The binder covers a surface of a DUF2288 domain-containing protein from Cellvibrionales where helices, an exposed strand edge and a loop with adjacent prolines come together. It is a 121-residue nanobody, and both chains are numbered sequentially, without an antibody numbering scheme. All structures and binding effects here are computed, not measured, and may be mistaken.

Target sequence: MTDQQVSRQHNEGRQNEEQELIARLNGETAKIDWHDLQTHYAAGNVVGITPAADLIKVAIEFNRDNAAQIQQWLADGSLFEISDQQAQQWFNDNQQLWALVIPPFVLVQQVAQ

Starting binder: EVQLVESGGRLVRTGGSLRLSCAASGDTFRILAIGWFRQAPGKEREVVAEINARGGTIWHADFVKGRFTISRDNAKNTVYLQMNSLKPEDTAVYYCAALYRVNSNYLKMHWGQGTQVTVSS

Predicted complex (target, then binder):
Amino acid sequence: MTDQQVSRQHNEGRQNEEQELIARLNGETAKIDWHDLQTHYAAGNVVGITPAADLIKVAIEFNRDNAAQIQQWLADGSLFEISDQQAQQWFNDNQQLWALVIPPFVLVQQVAQ
Amino acid sequence: EVQLVESGGRLVRTGGSLRLSCAASGDTFRILAIGWFRQAPGKEREVVAEINARGGTIWHADFVKGRFTISRDNAKNTVYLQMNSLKPEDTAVYYCAALYRVNSNYLKMHWGQGTQVTVSS
């Protein structure tokens, strides 16, 4: 088996596992009221995702504990910590968010209008 | 619908140990994450520990690391909190709670009724 054949077989196995994970994460993605996330927010366990970023791609790397990629997204602003001002606004607005649970984190993204 | 019932809270002495149980029933397949929360008198609720409903991913708050351990018995649909080296500061009502999928489009936080833990000097 050549190095290229081994690399291709490895990539195909990872791609199949990724496709199964994507399907599961899509099925688990749902809306949540911000009011239901107050204790997770207080613990620092809610992560914001900009509308331009792909919630599922982010969730995959959280599931894989890919700290390097997550740090990169935090640095470029694709992911953000929810400020107290934003949290108060969402509370006052009864904001509903797309959510995906990767414990201990809840990943949230504003619902497009 | 899902129900969460806590048990095991009682009076213990400082340094003692206690195990809390949370029995889940009903549509438990819809639980995405489940864990232990607590509320001391005059304080806000805080998350103590949480576990992924499908995997073994476990998280503990820093204030309990090394002392409390969350675990799950999938066959019994029961989540436990083993509490060791208890301090008076651990006195609180302990709640089992879950991020629960109501339908294909909606999640909700679902709370049990709570169990009292009192740690005496």

Each candidate edits the baseline, the best binder so far, and its edits carry forward only if predicted binding improves.

Which way does predicted affinity move with leucine 107 to tyrosine, in CDR3, where the leucine rests on target Ala30 and Ile32 and pairs backbones with Lys31?

Downward. No reliable bound arrangement emerges, perhaps because the ring is too bulky for this spot on the strand.

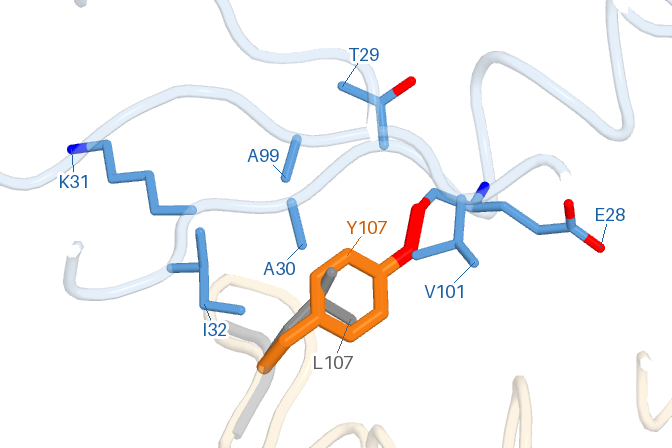
Leucine 107 to tyrosine, with the old side chain gray, the new one orange, and target residues including Ala30, Lys31 and Ile32 blue. Throughout, dashed lines are the polar contacts of just the one model drawn; the description keeps to bonds found in a majority of the models.

How does lysine 108 to glycine fare against the baseline, given that this CDR3 lysine only grazes target Asp36?

It is predicted to fare about equally. Glycine grazes Asp36 too, suggesting that the lysine's charge contributes little.

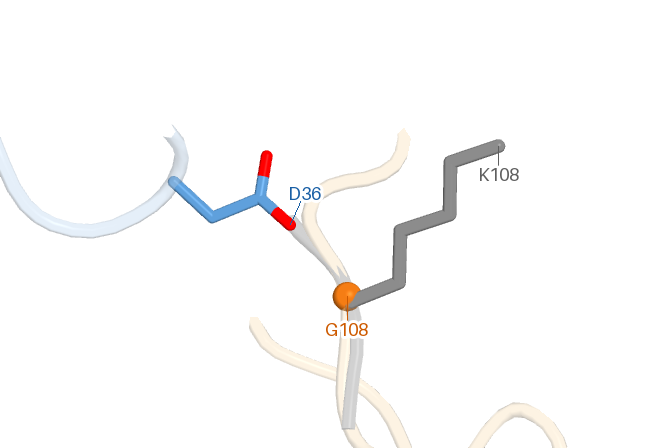
Lysine 108 to glycine beside target Asp36.

Is binding enhanced by asparagine 52 to tyrosine, arginine 101 to serine and lysine 108 to asparagine? The old CDR2 asparagine touches target Pro103, the CDR3 arginine hydrogen-bonds to the target backbone at Gly27 and Glu28, and the lysine grazes target Asp36.

Yes, predicted binding is greatly enhanced, and this becomes the baseline. Binder Tyr52 covers target Val101, Pro103 and Pro104 and hydrogen-bonds to the Pro104 backbone. The serine holds no lasting contact, and the new asparagine grazes Asp36. Elsewhere, binder Trp59 gains target Ala43, while binder Leu99 loses target Val101. Aromatic rings stack well on prolines, which may explain the gain, though no edit is isolated.

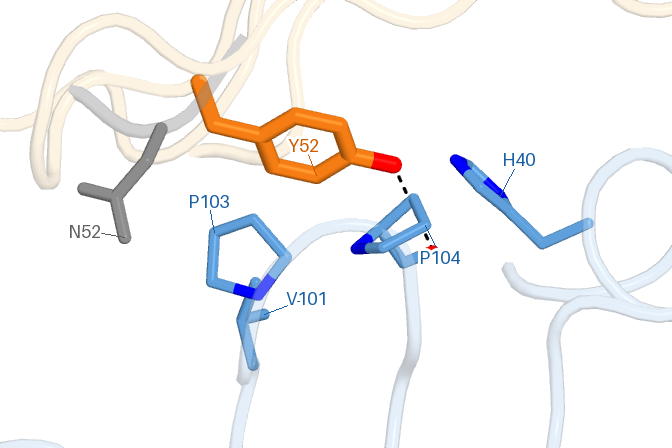
Asparagine 52 to tyrosine near target Val101, Pro103 and Pro104.

What is the effect of asparagine 105 to tyrosine, tyrosine 106 to tryptophan and methionine 109 to tyrosine? These CDR3 residues respectively pair backbones with target Lys31, lean on it, and touch target Asp36 and His40.

Strongly negative, by prediction. The binder's placement becomes uncertain, and three larger side chains may crowd the interface.

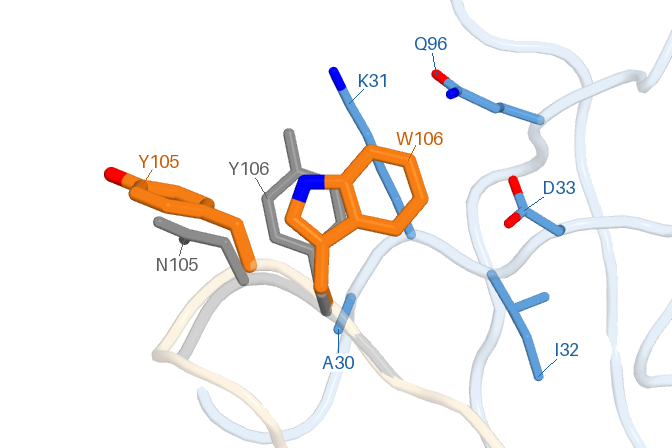
Tyrosine 106 to tryptophan and asparagine 105 to tyrosine near target Lys31 and Asp33.

True or false: leucine 99 to histidine, tyrosine 106 to phenylalanine and leucine 107 to tyrosine would outperform the baseline? Binder Leu99 in CDR3 touches target His40, and the others line the target's Ala30 to Ile32 strand.

False, the candidate is predicted to underperform badly. It has no dependable placement, and it includes the tyrosine at binder position 107 that is unfavorable alone.

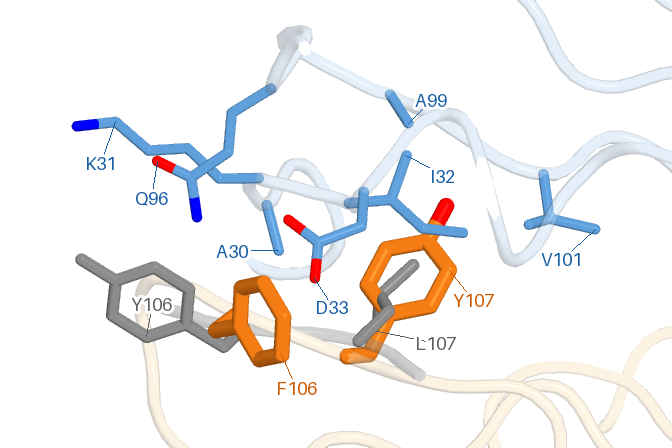
Leucine 107 to tyrosine and tyrosine 106 to phenylalanine near target Ala30, Lys31 and Ile32.

Where does predicted affinity go with tyrosine 52 to threonine, replacing the ring on target Val101, Pro103 and Pro104?

Sharply downward. No convincing complex is modelled, probably because threonine is too short to cover this nonpolar patch.

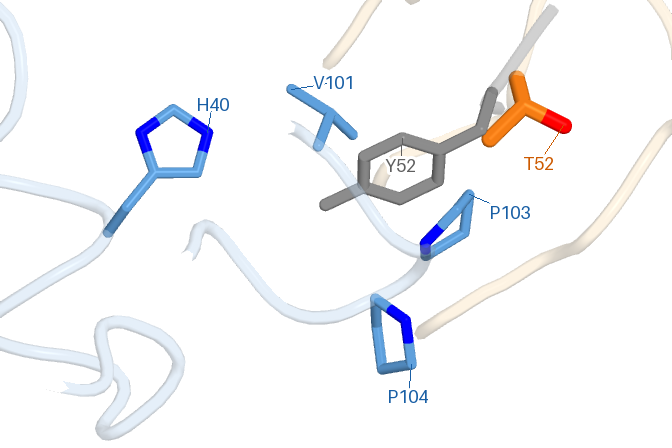
Tyrosine 52 to threonine, overlaid on the baseline pose near target Val101, Pro103 and Pro104.

How does a candidate with tyrosine 52 to phenylalanine, arginine 54 to tyrosine and tyrosine 106 to alanine fare? The old tyrosines touch the target's proline patch and Lys31, respectively, while the CDR2 arginine contacts target Arg24 and Pro103 and forms a salt bridge with Glu28.

It is predicted to fare worse. Phenylalanine keeps the packing without the hydrogen bond, the new tyrosine touches only Arg24, and alanine skims the strand. The lost salt bridge and thinner packing could both contribute.

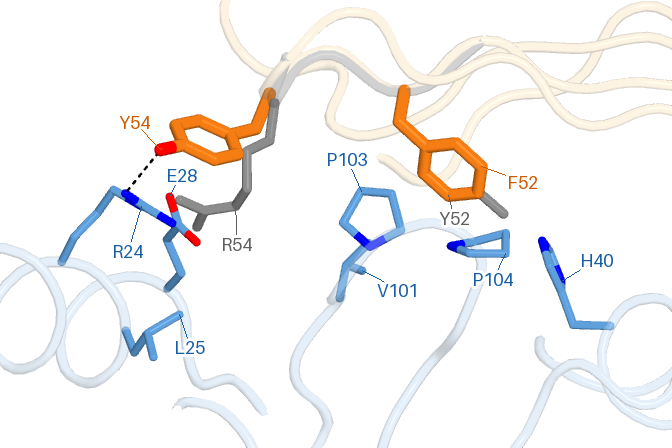
Tyrosine 52 to phenylalanine and arginine 54 to tyrosine near target Arg24, Glu28 and Pro103.

Is binding enhanced by glutamate 50 to tyrosine, tyrosine 52 to leucine and arginine 54 to aspartate? These CDR2 residues respectively hydrogen-bond to target His40, cover the prolines and pair with target Glu28.

No, predicted binding is greatly diminished. The new contacts are uncertain, but aspartate could be repelled by Glu28, and the His40 bond may be lost.

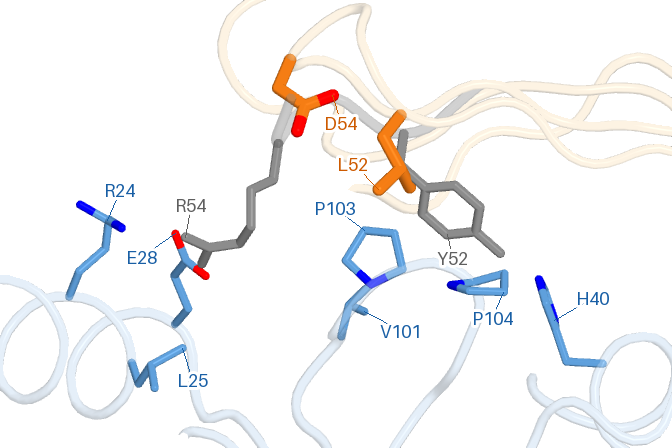
Tyrosine 52 to leucine and arginine 54 to aspartate, overlaid on the baseline pose near target Glu28 and Pro103.

What is the effect of glutamate 50 to asparagine, leucine 107 to glutamine and methionine 109 to asparagine? The glutamate and methionine meet target His40, and the leucine sits on target Ala30 and Ile32.

The computed effect is strongly negative. No trustworthy pose results, and polar amides plausibly make poor substitutes for nonpolar packing.

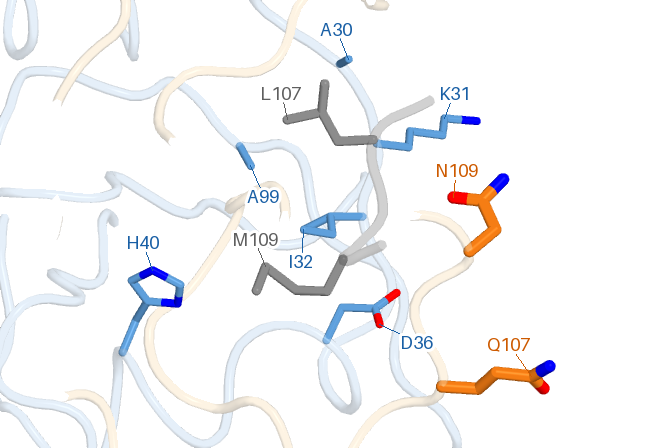
Leucine 107 to glutamine and methionine 109 to asparagine, overlaid on the baseline pose near target Ile32 and His40.

True or false: glutamate 50 to threonine, serine 104 to glycine and asparagine 108 to threonine would beat the baseline? The glutamate bonds to target His40, the CDR3 serine skims target Gly27, Thr29 and Ala30, and the asparagine grazes target Asp36.

False, the candidate is expected to fall far behind. Its placement is unresolved, but threonine may not reach His40, and glycine may loosen the loop.

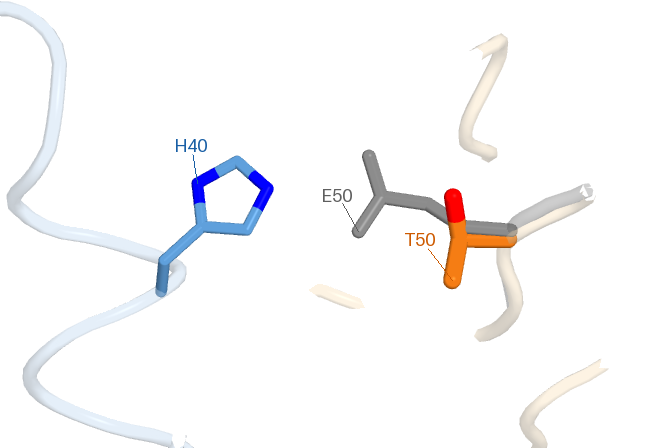
Glutamate 50 to threonine, overlaid on the baseline pose beside target His40.

Which way does predicted affinity move with glutamate 50 to aspartate, serine 104 to aspartate and asparagine 105 to isoleucine? The old residues respectively hold target His40, skim the surface around target Thr29 and pair backbones with target Lys31.

Steeply downward. Both hydrogen bonds survive, but binder positions 50 and 99 stop packing against His40, while binder Asp104 remains peripheral. Looser packing may matter, though the contacts hardly explain so large a drop.

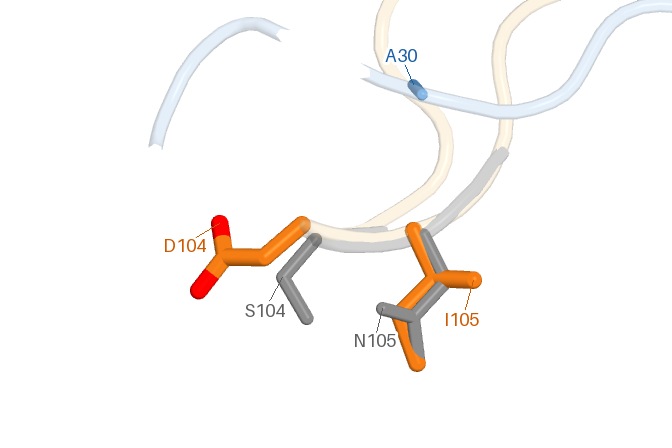
Asparagine 105 to isoleucine and serine 104 to aspartate near target Ala30.

How does the binder fare with leucine 99 to aspartate, tyrosine 106 to valine and leucine 107 to glycine, where the first touches target His40 and the others line the target strand?

It fares far worse in the prediction. No clear binding geometry emerges, plausibly because removing both leucines strips away nonpolar surface.

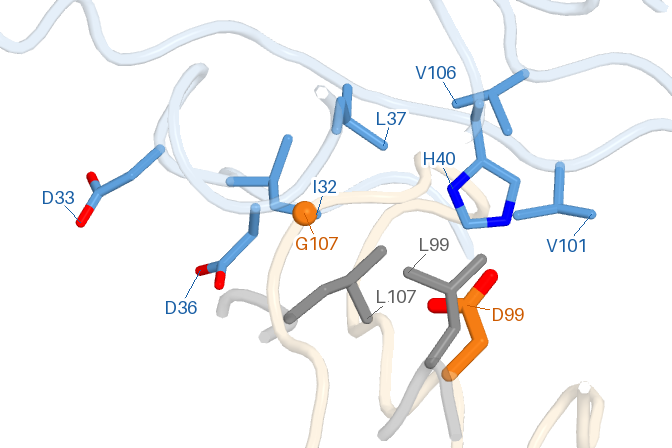
Leucine 99 to aspartate and leucine 107 to glycine, overlaid on the baseline pose near target Ile32 and His40.

Is binding enhanced by leucine 32 to alanine, tyrosine 52 to phenylalanine and asparagine 108 to lysine? The CDR1 leucine brushes target Val101, the tyrosine covers the proline patch, and the asparagine grazes target Asp36.

Yes, predicted binding is enhanced, and all three edits enter the baseline. Alanine makes no persistent contact, lysine grazes Asp36, and phenylalanine keeps the ring's packing. The tyrosine's hydrogen bond thus seems dispensable, but the contacts do not explain the gain.

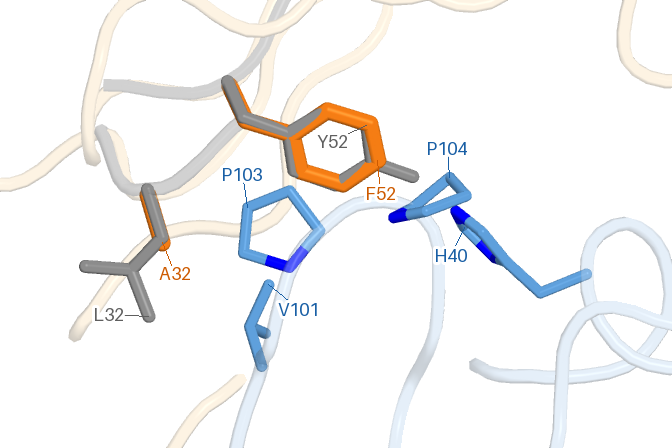
Tyrosine 52 to phenylalanine and leucine 32 to alanine near target Val101, Pro103 and Pro104.

What is the effect of arginine 54 to aspartate, tryptophan 59 to histidine and tyrosine 106 to glycine? The arginine pairs with target Glu28, the CDR2 tryptophan covers target Ala43, Asn45 and Pro104, and the tyrosine touches target Lys31 and bonds to Asp33.

Negative, as modelled. Aspartate touches target Pro103 but makes no salt bridge, and histidine and glycine make only glancing contacts. Binder Thr57 gains target Pro104, while binder Phe37 and Leu107 lose target His40 and Ala30, respectively. The cost is probably shared among these losses.

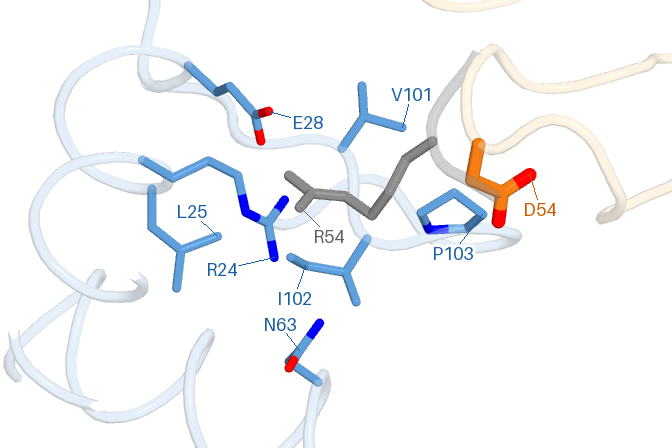
Arginine 54 to aspartate near target Arg24, Glu28 and Pro103.

True or false: leucine 99 to isoleucine, leucine 107 to proline and lysine 108 to asparagine would outperform the baseline? These residues respectively touch target His40, pair with the target strand and graze target Asp36.

False, the candidate is predicted to trail by a wide margin. It finds no reliable pose. Proline lacks a backbone amide hydrogen and could disrupt the strand pairing.

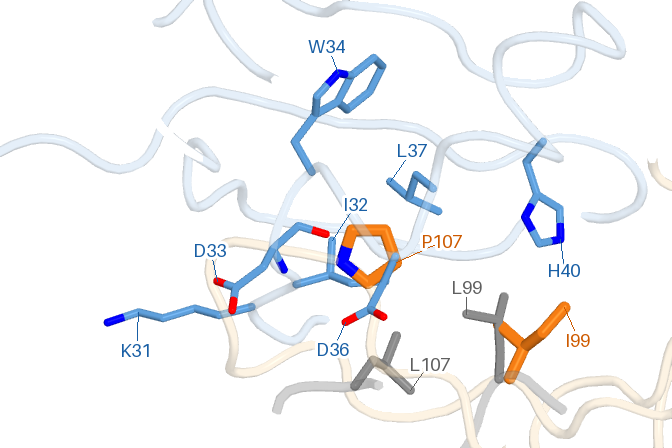
Leucine 107 to proline and leucine 99 to isoleucine, overlaid on the baseline pose near target Lys31 and His40.

Where does predicted affinity go with asparagine 105 to aspartate, tyrosine 106 to glutamate and leucine 107 to isoleucine? All three meet target Lys31, with the tyrosine also bonding to Asp33 and the leucine covering Ala30 and Ile32.

Nowhere; it stays about level. Both backbone bonds persist and isoleucine packs as leucine does, while glutamate only skims the strand. Backbone pairing and an aliphatic side chain appear to be the essentials here.

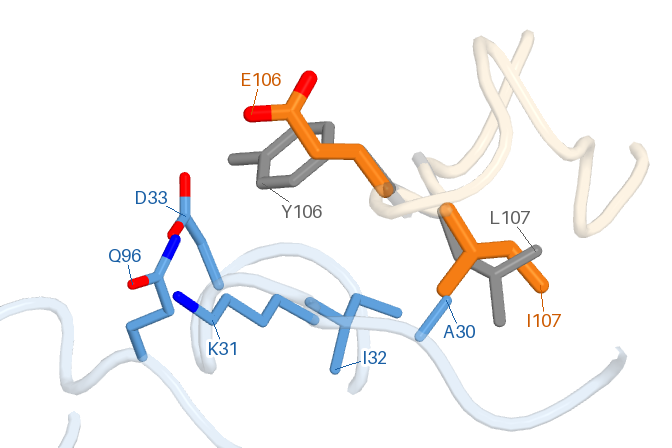
Leucine 107 to isoleucine and tyrosine 106 to glutamate near target Ala30, Lys31 and Ile32.

How does a candidate with glutamate 50 to glutamine, serine 104 to leucine and methionine 109 to aspartate fare? The glutamate bonds to target His40, the serine lies by target Thr29, and the methionine touches target Asp36 and His40.

It is expected to fare much worse. Its contacts cannot be assigned with confidence, but a new negative charge beside Asp36 could be repulsive.

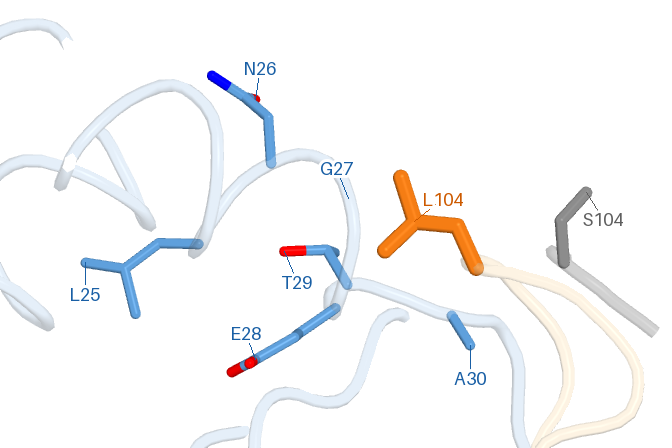
Serine 104 to leucine, overlaid on the baseline pose near target Gly27, Thr29 and Ala30.

Is binding enhanced by serine 101 to tyrosine, where the serine has no lasting target contact?

Yes, predicted binding is enhanced, and the edit joins the baseline. Tyrosine lies against target Glu28 and Ala30 and hydrogen-bonds to the Glu28 backbone, apparently spanning a gap that serine cannot.

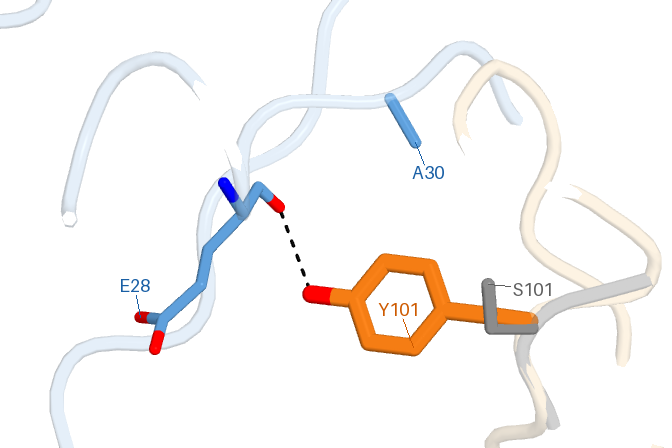
Serine 101 to tyrosine near target Glu28 and Ala30.

What is the effect of serine 104 to asparagine, where the serine skims target Gly27, Thr29 and Ala30?

Neutral, by prediction. Asparagine skims the same residues and seems to add nothing, so serine stays.

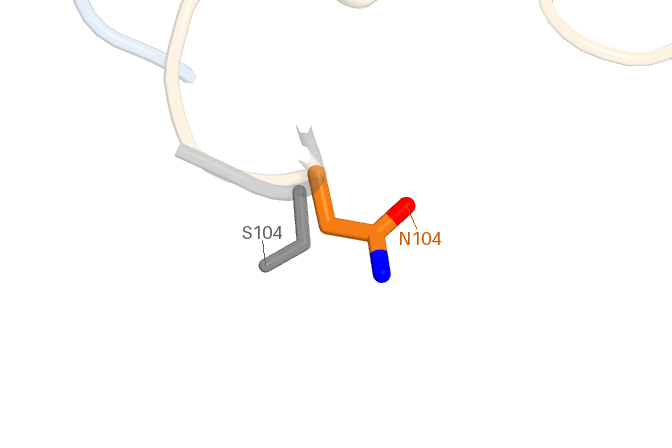
Serine 104 to asparagine, with no target residue near enough to draw.

The best design overall differs from the start by leucine 32 to alanine, asparagine 52 to phenylalanine and arginine 101 to tyrosine. It is predicted to bind far better, with a confidently modelled interface.

Final binder: EVQLVESGGRLVRTGGSLRLSCAASGDTFRIAAIGWFRQAPGKEREVVAEIFARGGTIWHADFVKGRFTISRDNAKNTVYLQMNSLKPEDTAVYYCAALYYVNSNYLKMHWGQGTQVTVSS

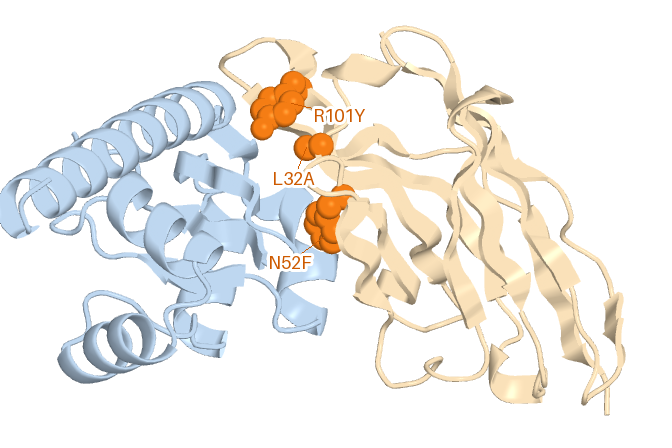
The whole final complex, with the target pale blue, the binder pale orange and side chains that differ from the start as orange spheres.

What does this target want from a binder?

The predictions favor an aromatic ring at binder position 52 over the target's proline patch, and tyrosine at binder position 101 against target Glu28 and Ala30. Along the strand, they favor backbone pairing with target Lys31 from binder positions 105 and 107, with leucine or isoleucine at 107. The best candidates also keep binder Glu50, Leu99 and Met109 around target His40, binder Arg54 beside target Glu28, and binder Trp59 on target Pro104, though these are tested only in combined edits. Binder positions 104, 106 and 108 tolerate some variation.

The predictions disfavor a small polar residue at binder position 52 and tyrosine at 107. Less certainly, they argue against proline or glycine at 107, disturbing the packing around target His40, and placing acidic side chains next to target Glu28 or Asp36.